The target is a cupin domain-containing protein from Actinomycetes, or possibly one domain of it. Its binding site lies mostly on β-strands, which offer aromatic side chains and open backbone edges, with a lysine on an adjoining loop.

Target sequence: MSGLWRIGPEEGAEFPYKPADTDTFHVIEGEAELETPDGEKIEVVAGGIYSFPAGFTATWRTRSPFMKFFVVG

Starting binder, a nanobody: QVQLQESGGGLVQAGGSLRLSCAASGFTDTDYYEGWYRQAPGKEREFVAWIDVDGDQWYADSVKGRFTISRDNAKNTVYLQMNSLKPEDTAVYYCARLIITSSGLRYYWGQGTQVTVSS

A model of the two together, with the target as the first chain:
């Protein structure tokens, strides 16, 4: 499955991130932080390509208007 | 149709404890997160805790070690146990259900319950 995923400033929310399958994405706009349960912080920023395996668990914190093109699976 | 109803808020002294409950009805989704947000006067609503259908839990840094989220599937009810309460925990606490879609997020909110922590 692939597509564009976005979250606006109004939603600028912290929410759980636990992909059901490997989530590979290219950040088109903005930045976010992923914080693991043990406190590791991972920045995802525009221009970057990131991949997180199925079952990866973190708190997603949106830092700006954010858009990514993703491929899951 | 769908409803989330909070209960258990109130006034408590610093160092005390409260347990919030959130009863859900009318939902048919099988893949969702349940949780709590809070909003203090003059501030934006902020994340407190989430639990997913597998029982995995997420907490804001400000509440880690003091708050515990849990779920009773038989009662379709989520709880937030709040221990070692501080005046800065004073807020309206909102129960939430989150569905992560292929294009964004969809939130459902309760009406909120006031928690006041006095020093």
């Amino acid at each position: 499955m692939s597509g564009l995923w976005r979250i606006g400033p109004e939603e600028g929310a912290e929410f759980p991130y636990k992909p059901a399958d490997t989530d590979t994405f290219h950040v088109i706009e903005g930045e976010a932080e992923l914080e693991t349960p043990d406190g590791e912080k991972i920045e995802v920023v525009a221009g970057g390509i990131y991949s997180f395996p199925a079952g990866f668990t973190a708190t997603w914190r949106t830092r700006s208007p954010f858009m990514k093109f993703f491929v899951v699976g | 149709q769908v409803q989330l109803q909070e209960s258990g808020g109130g006034l408590v002294q610093a160092g005390g404890s409260l347990r919030l409950s959130c009863a859900a009805s009318g939902f048919t989704d099988t893949d969702y997160y349940e949780g709590w947000y809070r909003q203090a006067p003059g501030k934006e609503r902020e994340f407190v805790a989430w639990i997913d259908v597998d029982g995995d839990q997420w907490y804001a840094d400000s509440v880690k070690g003091r708050f515990t989220i849990s779920r009773d599937n038989a009662k379709n009810t989520v709880y937030l146990q709040m221990n070692s309460l501080k005046p800065e925990d004073t807020a309206v606490y909102y129960c939430a259900r989150l569905i992560i879609t292929s294009s964004g997020l969809r939130y459902y909110w309760g009406q909120g319950t006031q928690v006041t922590v006095s020093s």

Every structure and binding outcome here was computed rather than measured. Residues are numbered sequentially along each chain, and all substitutions are in the binder. Each step began from the best design so far, the parent sequence, which was replaced only when a variant improved on it.

## Step 1: S103I+L105N

In the binder's CDR3 loop, S103 paired backbones with target R6, and L105 rested against target W5, I7 and F15. The variant's predicted affinity came out behind the parent's. No reliable binding arrangement emerged, perhaps because polar asparagine suited that hydrophobic patch poorly.

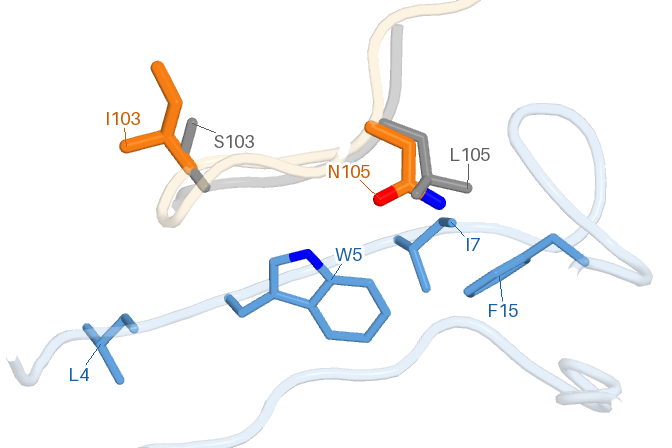
S103I+L105N near target W5, I7 and F15, with old side chains gray, new ones orange and target residues blue. Each close-up shows one of several predicted models, with close polar atoms joined by dashes; only those that persist from model to model count as bonds in the text.

## Step 2: I100Y+S103T

Binder I100 only grazed target W5, F15 and P16, while S103 bonded to target R6. With both substitutions, the modelled hold tightened, and they were carried forward. Y100 lay against target W5 and F15 and hydrogen-bonded to the P16 backbone, while T103 kept the existing bond. The aromatic ring plausibly filled space that isoleucine had left open.

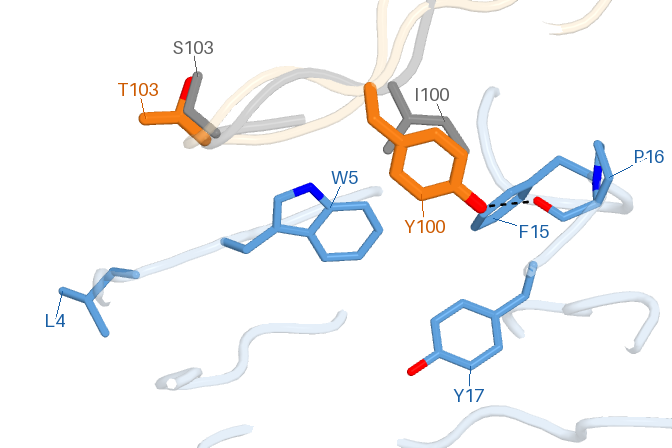
I100Y+S103T beside target W5, F15 and P16.

## Step 3: T103W+G104L

The backbones of T103 and G104 bonded to target R6 and W5, respectively. This variant was predicted to be a much weaker binder than its parent. Its placement was uncertain; two bulky side chains may have disrupted the backbone pairing.

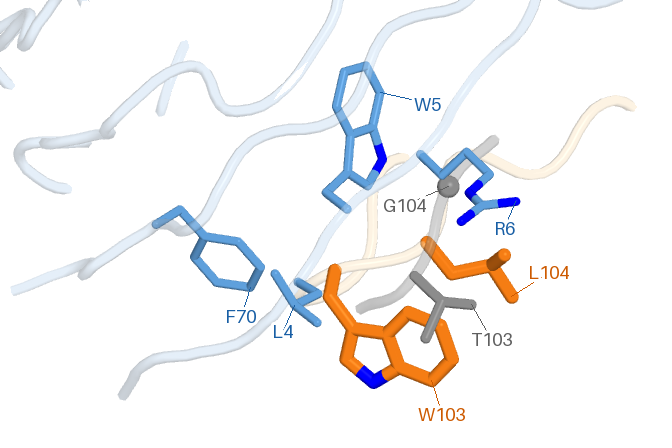
T103W+G104L near target W5 and R6.

## Step 4: W58Q

W58, in CDR2, touched target P16, K18 and T57 and hydrogen-bonded to the backbone of target A58. The variant was expected to bind less avidly than the parent. No dependable complex emerged, suggesting that glutamine, although a hydrogen-bond donor, could not replace the ring's broad surface.

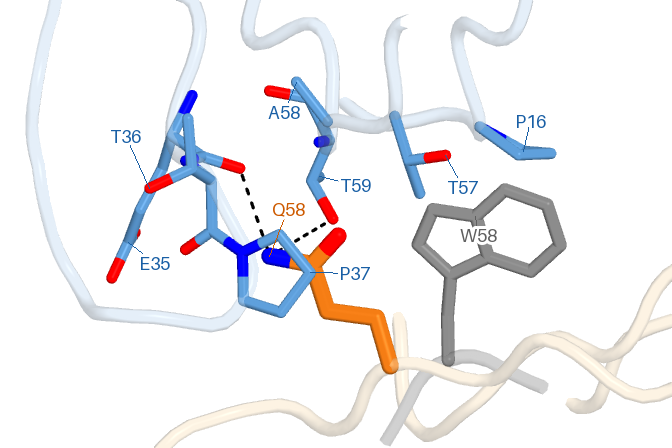
W58Q among target P16, T57 and A58.

## Step 5: G104T

G104 held target W5 through a backbone hydrogen bond. In computed affinity, G104T came out ahead and joined the parent sequence. Threonine kept that bond and added one to the target R6 backbone, possibly also steadying the loop. Elsewhere, binder W50 gained contact with target E14, F15 and T59, while L105 left target I7 and Y107 lost its bond to target E11.

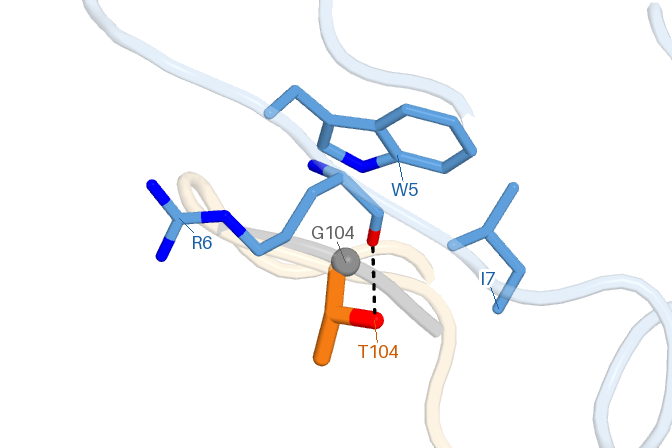
G104T beside target W5, R6 and I7.

## Step 6: S102W+T104G

S102 skimmed target M1, L4, W5 and F70, while T104 bonded to target W5 and R6. With this pair, the predicted hold loosened sharply. W102 reached target M1 and F70, but that apparently could not offset losing threonine's extra bond and the wider contacts of binder W50.

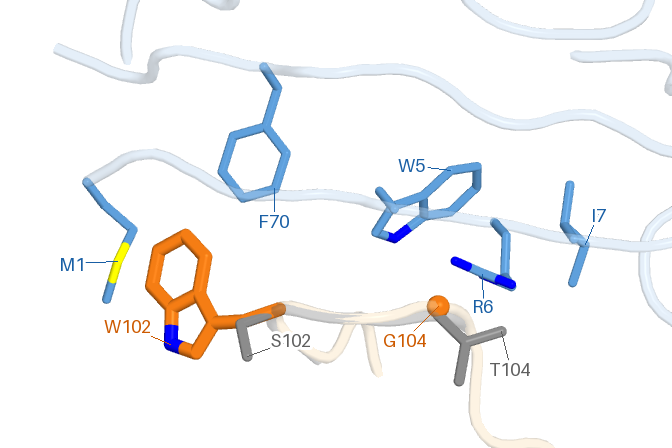
S102W+T104G near target M1, W5, R6 and F70.

## Step 7: T103S

T103 paired backbones with target R6. The serine variant was modelled as about equally effective, so threonine stayed. The bond persisted, suggesting that threonine's methyl group mattered little here.

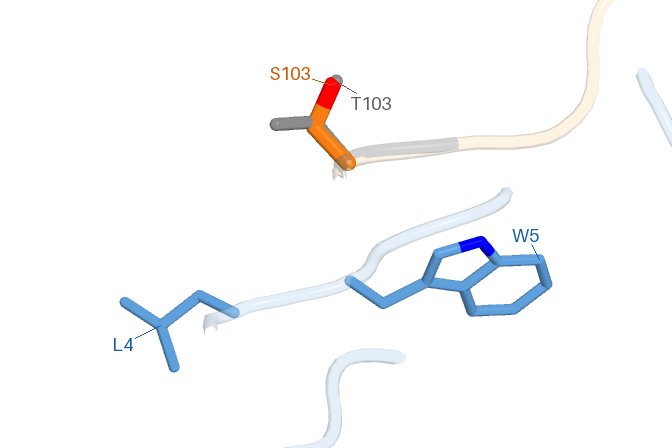
T103S beside target L4 and W5.

## Step 8: T104P

T104 hydrogen-bonded to target W5 and R6. The proline variant was expected to bind far less avidly than the parent. It could not be placed reliably. Proline lacks a backbone NH and restricts backbone shape, either of which could have spoiled the pairing.

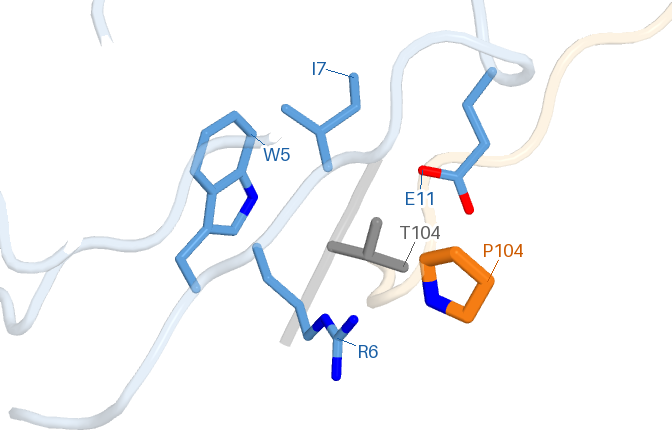
T104P near target W5, R6 and I7.

## Step 9: W50D+S102N

W50, in CDR2, covered target E14, F15, P16 and T59, while S102 brushed target M1, L4, W5 and F70. Predicted affinity fell far behind the parent's. The binding geometry was unresolved, though an aspartate near target E14 might have been repelled.

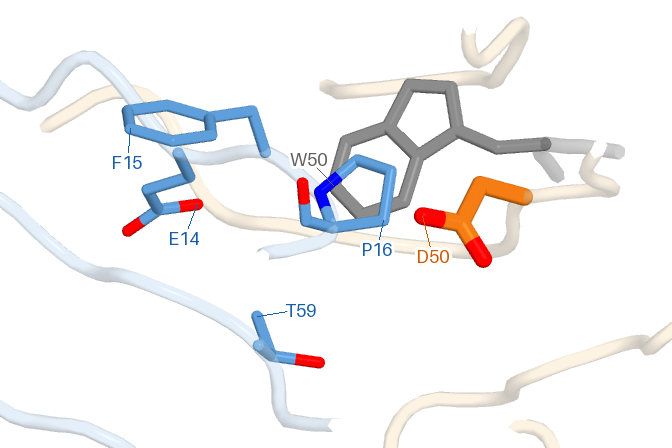
W50D beside target E14, F15, P16 and T59.

## Step 10: I99L

I99, in CDR3, had no consistent contact with the target. With leucine there, the computed hold loosened greatly. No convincing complex formed, and the contacts do not explain why. Isoleucine may have supported the loop's shape.

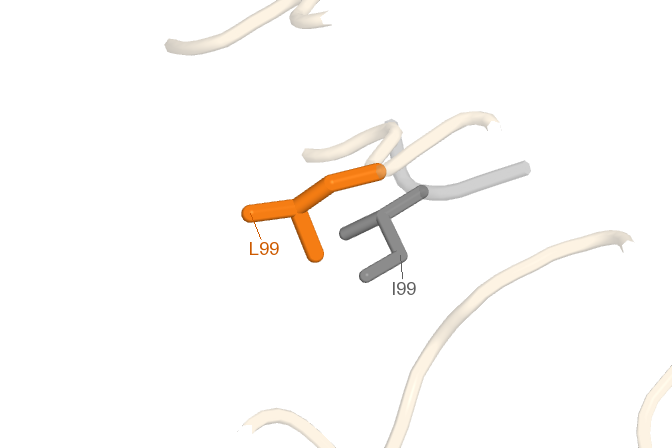
I99L, with no target residue close enough to show.

## Step 11: T101G+S102W

The T101 backbone bonded to target W5, and S102 lay loosely by target M1, L4, W5 and F70. This variant was a much weaker predicted binder. W102 met target M1, but G101 lost the bond and binder W50 lost its wider contacts. Glycine's flexibility or tryptophan's bulk may have shifted the binder.

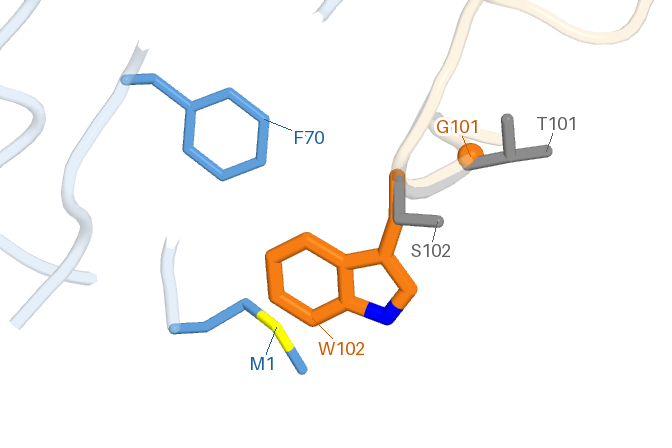
T101G+S102W near target M1 and F70.

## Step 12: Y33F+Y100F

Y33, in CDR1, touched target P16 and bonded to the K18 backbone; Y100 touched target W5 and F15 and bonded to the P16 backbone. The variant was expected to bind more avidly and became the parent sequence. Both rings kept their packing but lost their hydrogen bonds. The contacts leave the gain unexplained, although burying a hydroxyl can cost more than its bond repays.

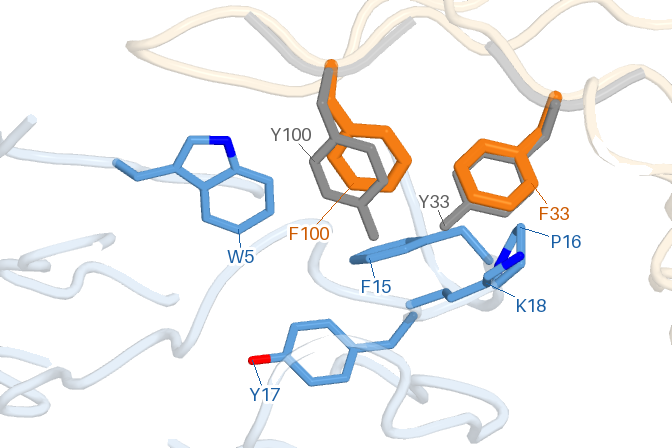
Y33F+Y100F around target W5, F15, P16 and K18.

## Step 13: W50V+T104G

W50 spanned target E14, F15, P16 and T59, and T104 bonded to target W5 and R6. Modelled affinity came out far behind the parent's. V50 retained only target P16, and G104 made neither bond. Either loss could have been responsible.

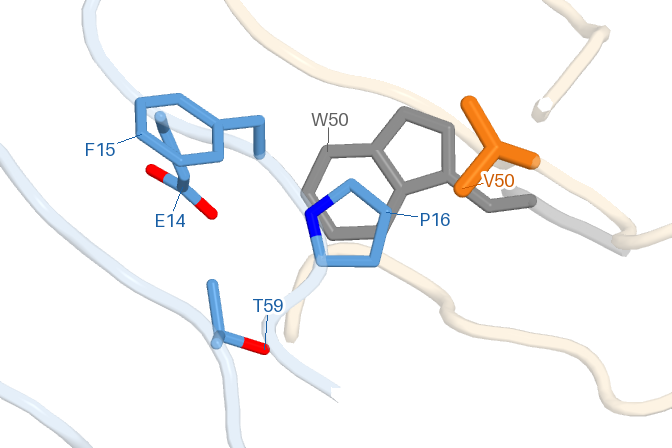
W50V near target E14, F15, P16 and T59.

## Step 14: T104G

T104, bonded to target W5 and R6, was now changed alone. The predicted hold loosened greatly. Glycine kept only the W5 bond, while binder L98 left target F15 and Y107 left target G12 and E14. Losing threonine could therefore have accounted for the previous result.

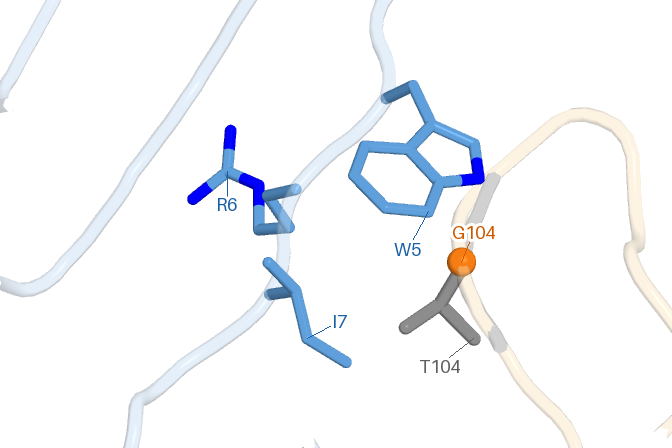
T104G beside target W5, R6 and I7.

## Step 15: S102M+T104W

S102 lightly touched target L4, W5 and F70, while T104 bonded to target W5 and R6. This variant was computed to be a far weaker binder. M102 settled against target M1 and F70, but binder positions 101, 103 and 104 lost their hydrogen bonds. The added bulk probably pried the loop off the strand.

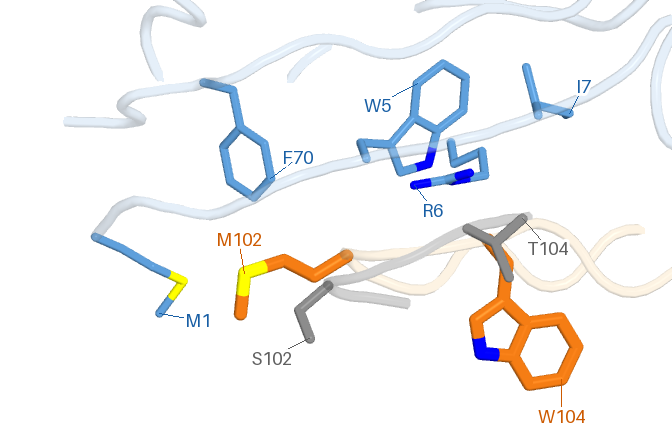
S102M+T104W near target M1, W5, R6 and F70.

## Step 16: W50V+F100Y

W50 lay across target E14, F15, P16 and T59, and F100 against target W5 and F15. The variant was predicted to bind more avidly, and both substitutions were kept. V50 touched only target P16, while Y100 regained its bond to that residue's backbone. Tryptophan's wider coverage was apparently dispensable, though neither substitution can be credited alone.

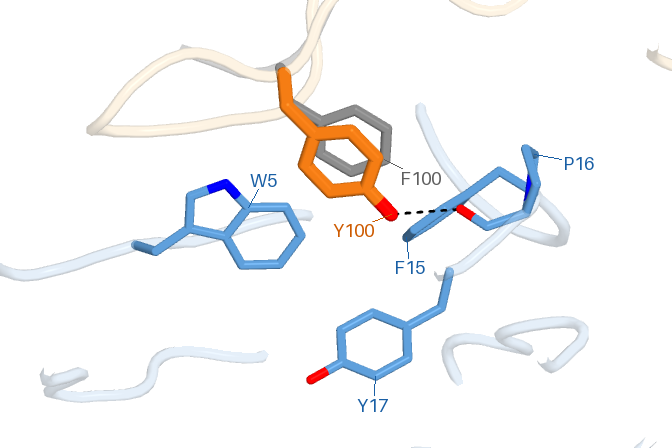
F100Y beside target W5, F15 and P16.

## Step 17: F33Y+Y100I

F33 rested on target P16; Y100 contacted target W5 and F15 and bonded to the P16 backbone. Computed affinity ended up far behind the parent's. Y33 preserved its contact, but I100 only grazed target W5 and P16, making the lost ring the likelier cause.

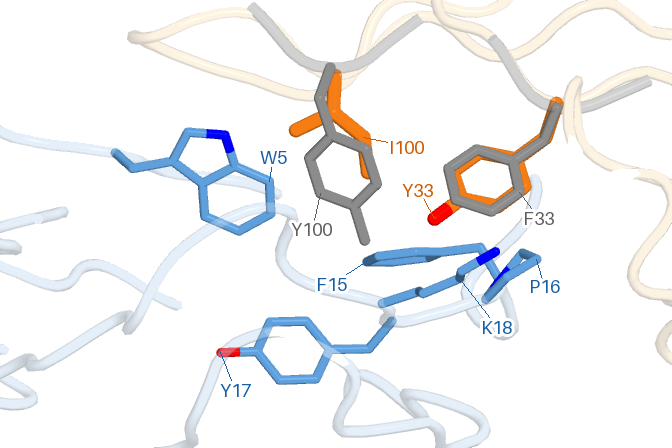
F33Y+Y100I around target W5, F15, P16 and K18.

## What this target wants

The best design came from step 16. It carried Y33F+W50V+I100Y+S103T+G104T and was predicted to bind far better than the starting nanobody, with a confidently modelled interface.

Final sequence: QVQLQESGGGLVQAGGSLRLSCAASGFTDTDYFEGWYRQAPGKEREFVAVIDVDGDQWYADSVKGRFTISRDNAKNTVYLQMNSLKPEDTAVYYCARLIYTSTTLRYYWGQGTQVTVSS

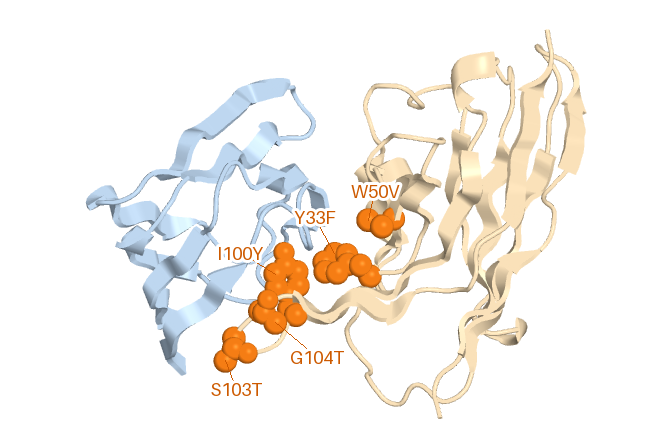
The final complex, with the target pale blue, the binder pale orange and side chains that differ from the start as orange spheres.

The predictions favored a CDR3 that hydrogen-bonded along target W5 and R6 through binder positions 101, 103 and 104, with serine or threonine at 103 and threonine at 104. They also favored an aromatic ring at 100 against target W5 and F15, with hydrophobic L105 nearby.

Target P16 was surrounded by binder F33, V50, W58 and L98. Tryptophan was preferred over glutamine at 58, while valine sufficed at 50 alongside Y100. Binder D52, D54 and D56 formed salt bridges with target K18, and framework Y37 and F47 held target E14, though none of these was varied.

The predictions argued against glycine or proline at binder position 104, and against leucine at 99. Bulky residues at 102 to 104, glycine at 101, asparagine at 105 and aspartate at 50 also fared poorly, but were tried only in pairs. Overall, the models favored preserving the loop's backbone pairing over reaching for new contacts at its edge.